# Nanobody mutations against a TetR family regulator

The target is a TetR family transcriptional regulator from Actinomycetes, possibly a single domain of it.

Target sequence: MSERIIPDPEPDPYEDVSAALRDEFSEVHPATTVTRCIEAAHYGALEVTGHAHPGLVERIARKHLEVLALVASERG

The binder is a 116-residue nanobody, numbered sequentially rather than by an antibody scheme.

Starting sequence: EVQLVESGGGLVQPGRSLTLSCAASGFTIKHYVVGWYRQAPGKQRELVAAIIVGSIVYADSVKGRFTISRDNAKNSIYLQMNSLRPEDTALYYCAAESLIDTDEYWGQGTQVTVSS

This is the structural model for those sequences.
């Protein structure tokens, strides 16, 4: 047993993706929207490739957030 | 060779319906973000509807009237346009963007004209 503490919790495979996308869309989308797009992208990646690789999940989620931002800007 | 070919456009009266089709060849649309865009004369091209891998987004101006769909077996996407208005007059394009290598493909467009 490590003297430093209990083992770290299982890492969130999307922690870095979430941080990057929240920063990128910080002026446009609330963090909850980013989280939902990442979740949708996870299942989308599984459907397309059979794997939820974080790089692919990030690209799907980014595209989704971009399209949502485009629609929002068209409203004014 | 990669191609997207739109069809189904035409001249219709206000209040009528049209179905646009876009047949893809040279790639499998299942792995792509797909959508319909339109451009009226003198205006910027705008999004009409998109399928983003299990999520669908519509422009506010078409919600409740238009429905995008995808048929992976036929490698095609569709736009059902109901309750057409003169403001829907435009050249309609289908587009596909790869999530893997960011390749982007566009069709040549099909004209929809809504007039009395």
């Amino acid at each position: 047993m490590s003297e430093r503490i209990i083992p770290d919790p299982e890492p969130d495979p999307y922690e870095d993706v979430s941080a990057a996308l929240r920063d990128e869309f910080s002026e446009v989308h609330p963090a909850t929207t980013v989280t939902r797009c990442i979740e949708a992208a996870h299942y989308g990646a599984l459907e397309v490739t059979g794997h939820a690789h974080p790089g692919l999940v990030e690209r799907i989620a980014r595209k989704h957030l971009e399209v949502l931002a485009l629609v929002a800007s068209e409203r004014g | 060779e990669v191609q997207l070919v739109e069809s189904g456009g035409g001249l219709v009266q206000p209040g009528r319906s049209l179905t646009l089709s876009c047949a893809a060849s040279g790639f499998t649309i299942k792995h792509y973000v797909v959508g319909w865009y339109r451009q009226a004369p003198g205006k910027q091209r705008e999004l009409v509807a998109a399928i983003i891998v299990g999520s669908i987004v519509y422009a506010d101006s078409v919600k409740g009237r238009f429905t995008i769909s995808r048929d992976n077996a036929k490698n095609s996407i569709y736009l059902q346009m109901n309750s057409l208005r003169p403001e829907d007059t435009a050249l309609y394009y289908c587009a596909a963007e790869s999530l893997i290598d960011t390749d982007e493909y566009w069709g040549q467009g099909t004209q929809v004209t809504v007039s009395s």

The site is mostly helical, with the target's nonpolar Val48, Ile60, Val67 and Leu68 lying beside its polar Arg59, Lys63 and His64. From the binder's CDR2, Ile52, Val53 and Val57 rest against this surface. In CDR3, Glu97 forms a salt bridge with target Lys63, while Leu99 lies against target Ile60 and makes a backbone hydrogen bond to Arg59. All structures and outcomes here are computed predictions, not experimental measurements.

Each variant is built on, and compared with, the best design so far, called the template.

## CDR3 and CDR1 around target Arg59 and Lys63

Leu99Arg, in CDR3, makes predicted binding much weaker. Leucine contacts target Ile60 and Arg59, whereas the arginine variant cannot be placed with confidence. Putting a positive charge on a nonpolar spot beside Arg59 is a plausible cause.

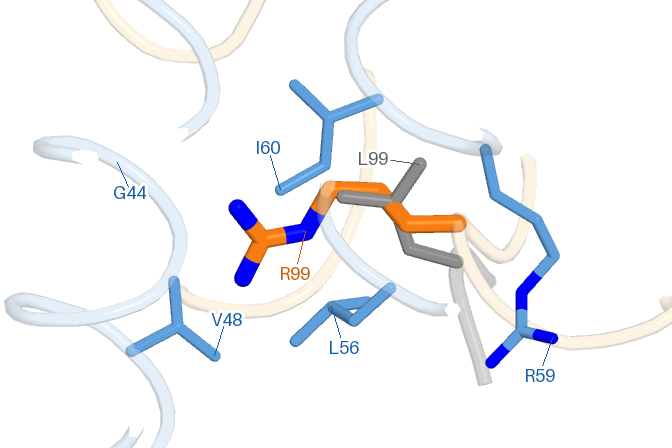
Leu99Arg laid onto the template's pose near target Val48, Arg59 and Ile60, with the old side chain gray, the new one orange and target residues blue. Dashes in these pictures mark polar contacts in a single prediction; the text follows the consensus of the predictions, so the two can differ.

Val33Leu, in CDR1, is predicted to be neutral and is not kept. The longer side chain trades target Lys63 for Val67, while binder Ile52 makes the opposite exchange. Contacts seem to be redistributed with little net gain.

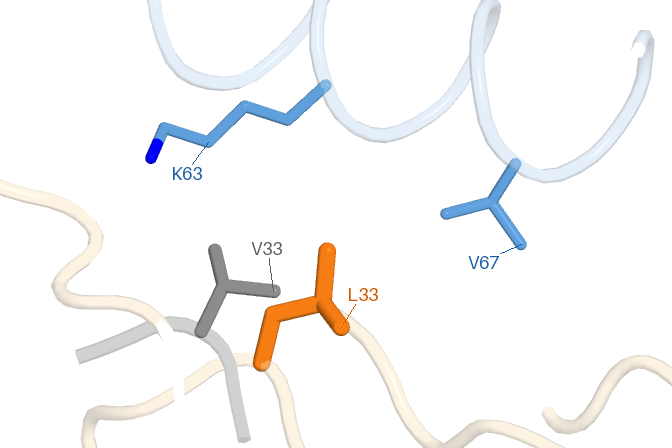
Val33Leu beside target Lys63 and Val67.

Ile100Phe and Thr102Asp, both in CDR3, give stronger predicted binding, and this variant becomes the template. Isoleucine only grazes target Arg59, but phenylalanine settles against Val48, Thr49 and Leu56. Asp102 comes just within reach of Arg59, where threonine has no lasting contact, and binder Glu97 loses its packing against target Lys63. Burial of the ring and charge attraction could both contribute.

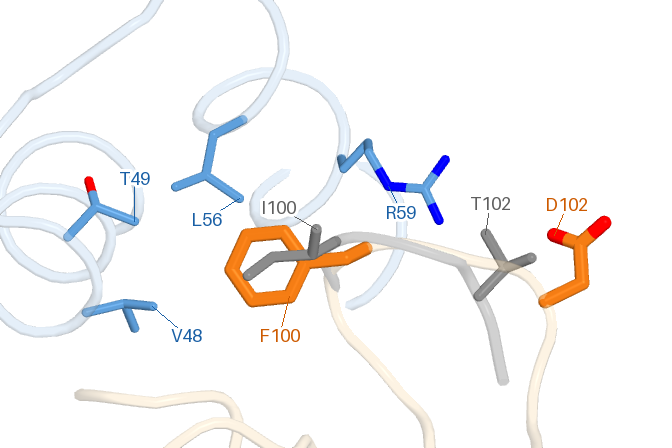
Ile100Phe and Thr102Asp with target Val48, Thr49, Leu56 and Arg59.

Asp101Ser, in CDR3, leaves predicted binding about the same, so the template stands. The backbone hydrogen bond to target Arg59 fades to a marginal contact, suggesting that neither this bond nor the charge at 101 is essential.

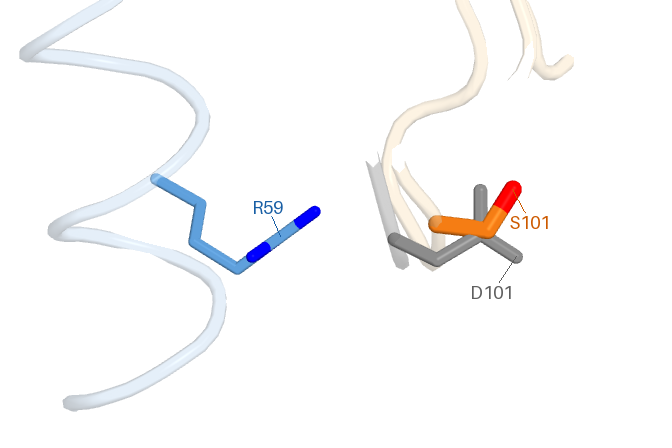
Asp101Ser next to target Arg59.

For Ile52Ser in CDR2 with Leu99His in CDR3, the predicted effect is strongly negative. In the template, Ile52 lies against target His64 and Val67, and Leu99 against Val48, Ile60 and Lys63. The variant has no reliable binding pose, perhaps because both loops give up a hydrophobic side chain.

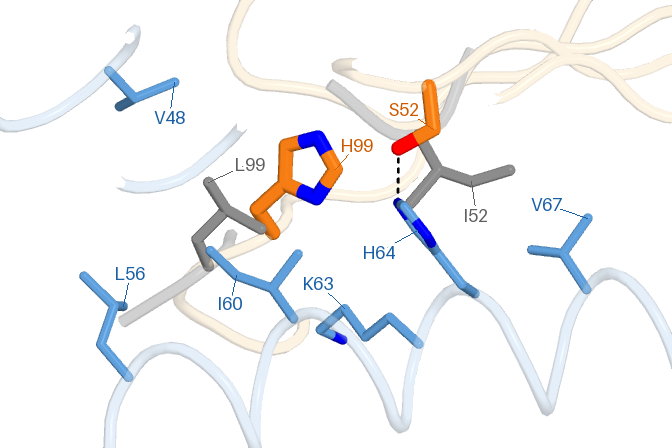
Ile52Ser and Leu99His with target Val48, Ile60, His64 and Val67.

## The surface near target Val48 and Leu56

Tyr58His in CDR2 with Phe100Met in CDR3 is predicted to be deleterious. Either residue at 58 merely brushes target Val71. Methionine leaves the ring's patch on target Val48, Thr49 and Leu56 and only skims Arg59, which is the likelier cause, though the pair does not isolate it.

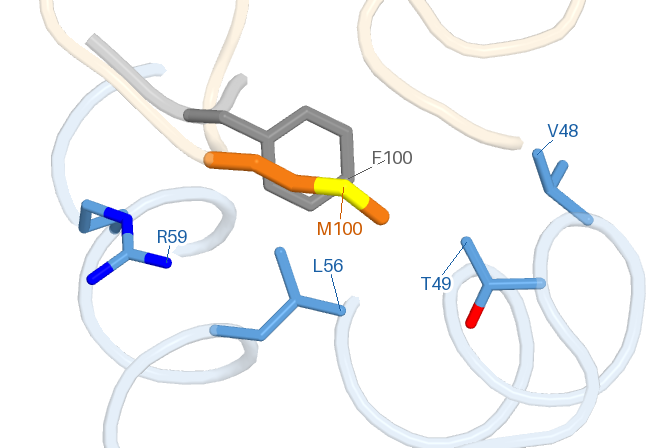
Phe100Met with target Val48, Thr49, Leu56 and Arg59.

With Phe100Arg alone, predicted binding is weaker. The same patch is vacated for a faint contact with target Arg59, although binder Glu97 regains its packing on Lys63. A flexible, positive side chain appears to be a poor cover for this largely nonpolar surface.

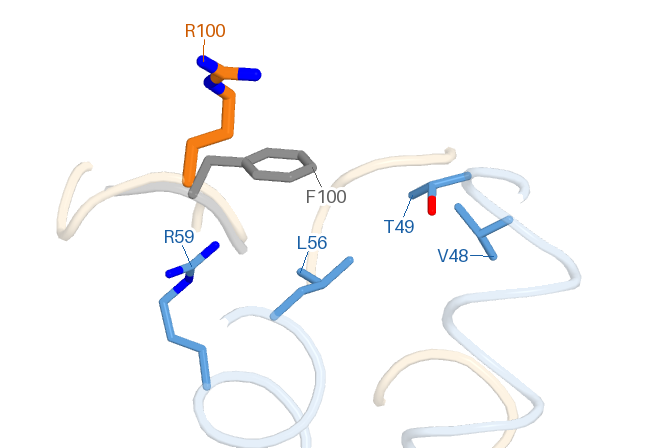
Phe100Arg with target Val48, Thr49, Leu56 and Arg59.

## CDR2 along target His64 and Val67

Val57Thr in CDR2 and Asp101Ile in CDR3 together make predicted binding much weaker. Threonine keeps valine's contacts with target Val67 and Leu68, while isoleucine loses the backbone hydrogen bond to Arg59. Asp101Ser loses that bond at no evident cost, so the contacts do not explain this drop.

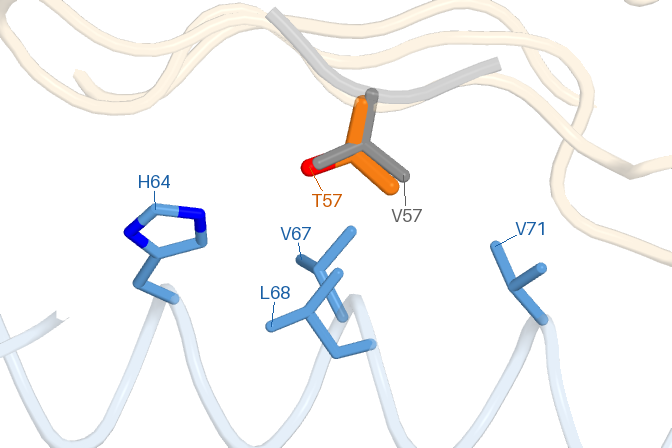
Val57Thr with target His64, Val67, Leu68 and Val71.

The CDR2 pair Ile52Leu and Ser55Gln is predicted to be strongly deleterious. Leucine still meets target His64 and Val67, and residue 55 stays peripheral, shifting from Ala40 and His64 toward His64 and Leu68. Binder Val53 even gains a backbone hydrogen bond to target His64, and binder Asp102 a salt bridge to Arg59, though framework Glu46 parts from target Glu74. These changes offer no clear reason for the result.

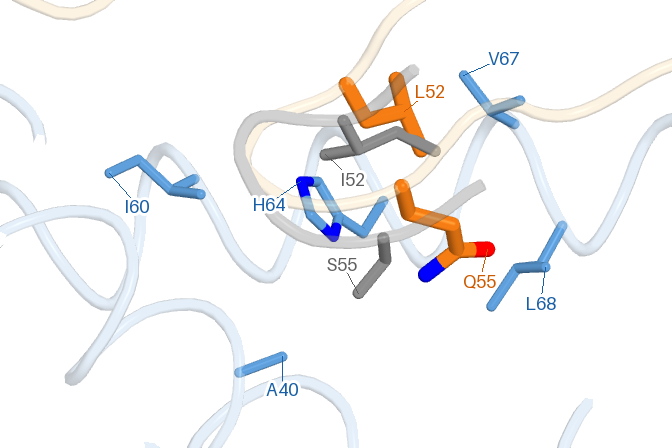
Ile52Leu and Ser55Gln with target Ala40, His64, Val67 and Leu68.

The predicted effect of Val57Glu, in CDR2, is positive, and it enters the template. Glutamate preserves the packing against target Val67 and Leu68, and also lies along His64 and hydrogen bonds to it. Its methylene groups probably stand in for valine while its carboxylate reaches a polar partner. Binder Glu46 again loses contact with target Glu74.

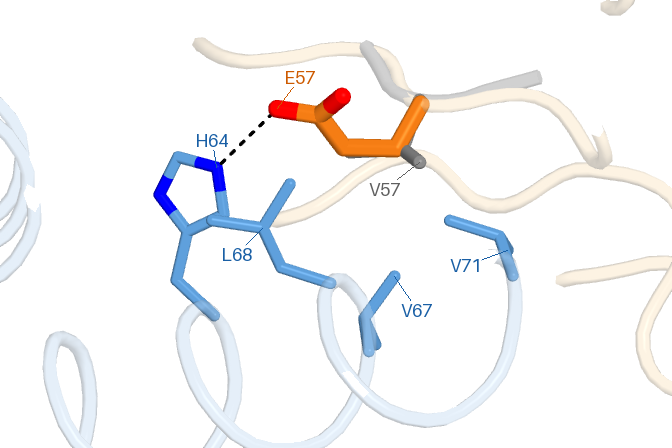
Val57Glu with target His64, Val67, Leu68 and Val71.

## CDR3 and CDR2 across the helical face

Combining Tyr58Pro in CDR2 with Leu99Gly in CDR3 gives much weaker predicted binding. No pose is trustworthy enough to read new contacts from. Glycine removes the side chain that covers target Val48 and Ile60, and proline may distort the binder's backbone, even though Tyr58 hardly reaches target Val71.

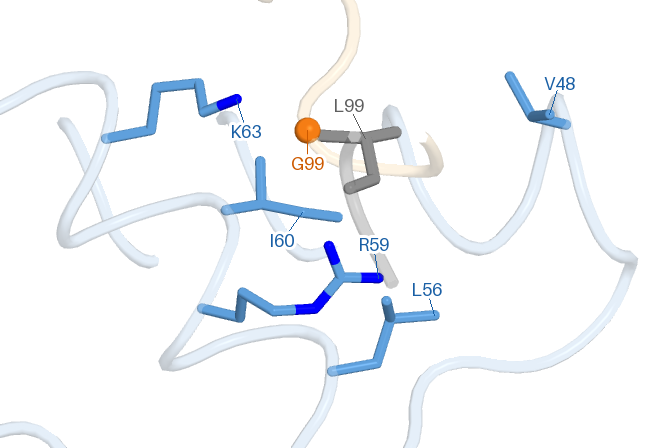
Leu99Gly with target Val48, Arg59 and Ile60.

Phe100His is predicted to be deleterious. Histidine gives up the packing on target Val48, Thr49 and Leu56, retaining only glancing contact with Leu56 and Arg59. Binder His31 and Leu99 also lose target Val48, and binder Ser98 loses its backbone hydrogen bond to Lys63. A ring apparently does not suffice when it is smaller and more polar.

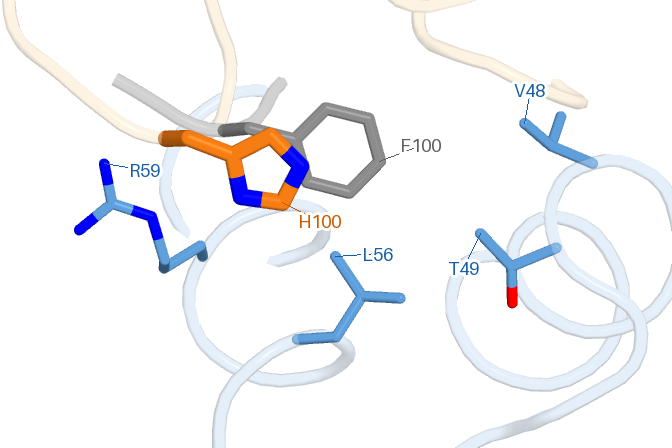
Phe100His with target Val48, Thr49, Leu56 and Arg59.

Tyr58Pro with Asp101Trp has a strongly negative predicted effect. Residue 58 remains at the fringe of target Val71, tryptophan finds no stable partner, and the backbone hydrogen bonds from binder 101 to target Arg59 and from binder Ser98 to Lys63 disappear. Both Pro58 variants fare badly, but neither tests proline alone.

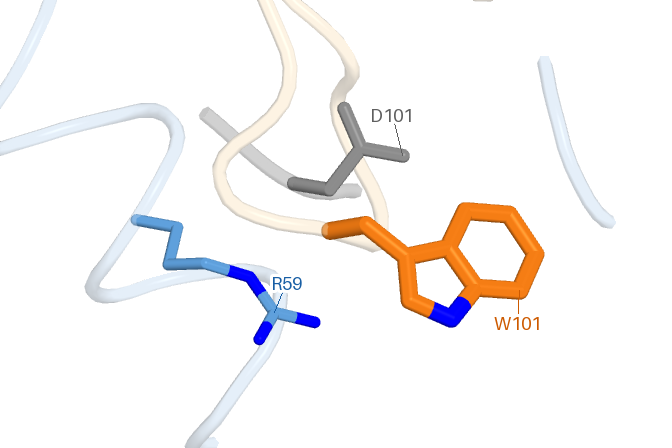
Asp101Trp next to target Arg59.

Val53Gly in CDR2 with Phe100Leu is predicted to be neutral and is not carried forward. Valine's packing on target Gly44, Val48 and Ile60 dwindles to light touches, while leucine holds Val48 and Leu56 but not Thr49. Leucine seems able to do much of the ring's job, although the mutations may offset each other.

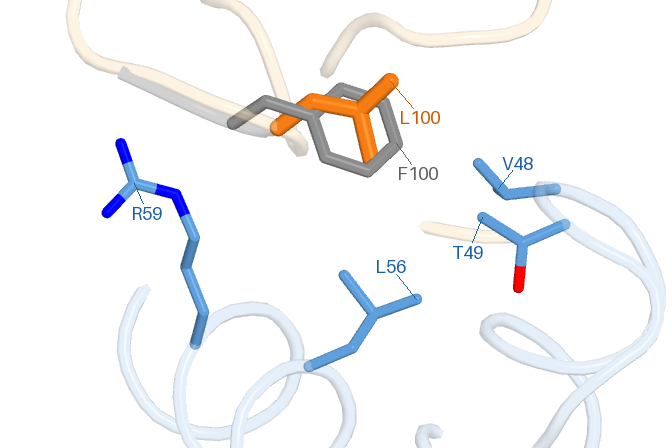
Phe100Leu with target Val48, Thr49, Leu56 and Arg59.

Leu99Trp weakens predicted binding. Tryptophan keeps target Val48 and Ile60 and extends to Thr49 and Leu56. The backbone hydrogen bond to target Arg59 passes from binder 99 to Phe100, and binder Lys30 replaces His31 against Val48. The large ring may crowd the patch that Phe100 uses, so broader contact need not mean a better fit.

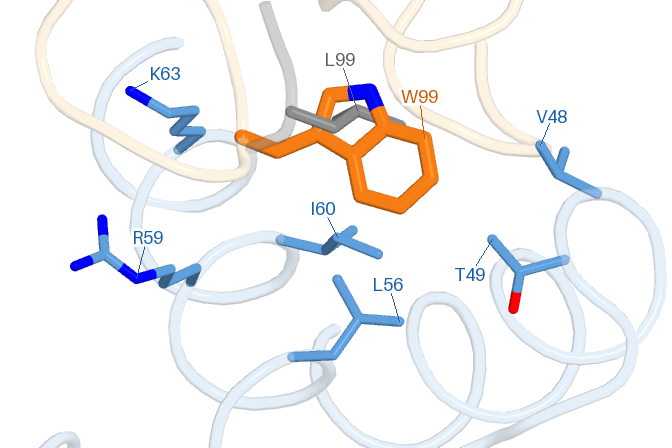
Leu99Trp with target Val48, Thr49, Leu56 and Ile60.

## CDR2 and the rim of the site

With Ile52Glu and Ala59Leu, both in CDR2, predicted binding is much weaker. Glutamate still lies against target His64 and Val67, and binder residue 59 scarcely reaches Val71 before or after. Binder Ser55 gains a hydrogen bond to target His64, while binder Val33 loses Lys63. Partly burying a charge at 52 may be costly, but the leucine cannot be excluded.

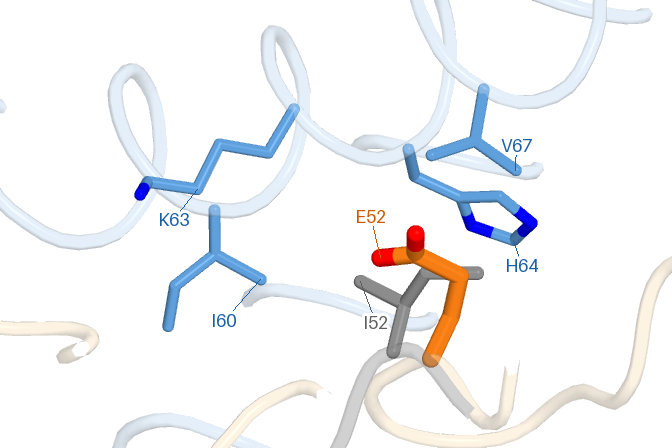
Ile52Glu with target Ile60, Lys63, His64 and Val67.

Val53Ile and Glu57Phe, also in CDR2, are predicted to be strongly deleterious together. The template's Val53 sits against target Gly44, Val48 and Ile60, and its Glu57 hydrogen bonds to His64, but the variant's placement is uncertain. Phenylalanine cannot make that bond, and added bulk at either position may prevent a close fit.

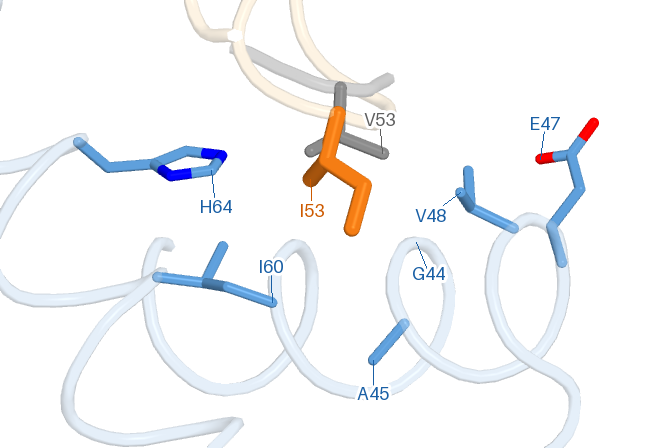
Val53Ile with target Gly44, Val48, Ile60 and His64.

Gly54Ser in CDR2 with Asp101Thr in CDR3 is predicted to be beneficial, and both are kept. Serine lightly touches target Glu47, where glycine has no steady contact, and binder Val53 now packs against Glu47 too. Threonine retains the backbone hydrogen bond to target Arg59. The loops may be better seated, but neither mutation can be credited alone.

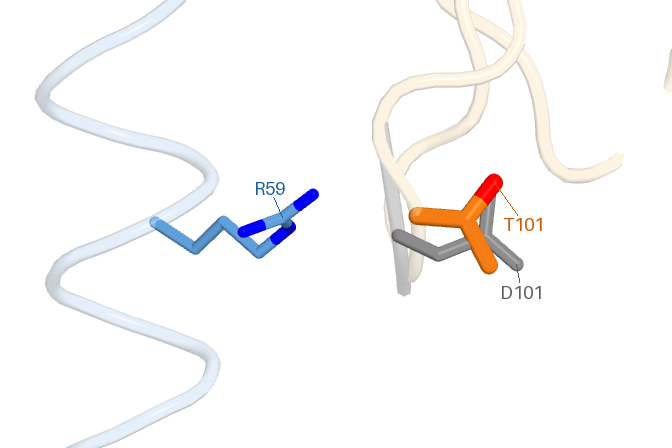
Asp101Thr next to target Arg59.

## The whole interface

The best design carries Gly54Ser, Val57Glu, Ile100Phe, Asp101Thr and Thr102Asp. Its predicted binding is much stronger than that of the starting design, and its interface is modelled with confidence.

Final sequence: EVQLVESGGGLVQPGRSLTLSCAASGFTIKHYVVGWYRQAPGKQRELVAAIIVSSIEYADSVKGRFTISRDNAKNSIYLQMNSLRPEDTALYYCAAESLFTDDEYWGQGTQVTVSS

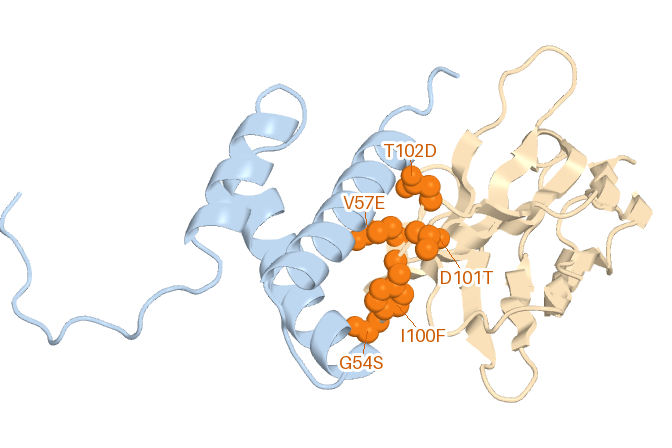
The final complex, with the target pale blue, the binder pale orange and side chains that differ from the start as orange spheres.

In CDR3, the predictions favor Leu99 and Phe100 over the target patch of Val48, Thr49 and Leu56. Leucine at 100 appears tolerable, at least alongside Gly53. Around this hydrophobic pair, binder Glu97 and Asp102 form salt bridges with target Lys63 and Arg59, supported by backbone hydrogen bonds from binder Ser98 and Thr101.

In CDR2, they favor isoleucine at 52 against target His64 and Val67, and glutamate at 57, which combines packing with a hydrogen bond to His64. The binder's compact Val53 and Ser54 sit toward target Glu47.

They disfavor arginine or tryptophan at binder position 99, and arginine or histidine at 100. On the less certain evidence of paired mutations, they also argue against replacing Ile52, introducing proline at 58, putting glycine or histidine at 99 or methionine at 100, and adding hydrophobic bulk at 53, 57 or 101.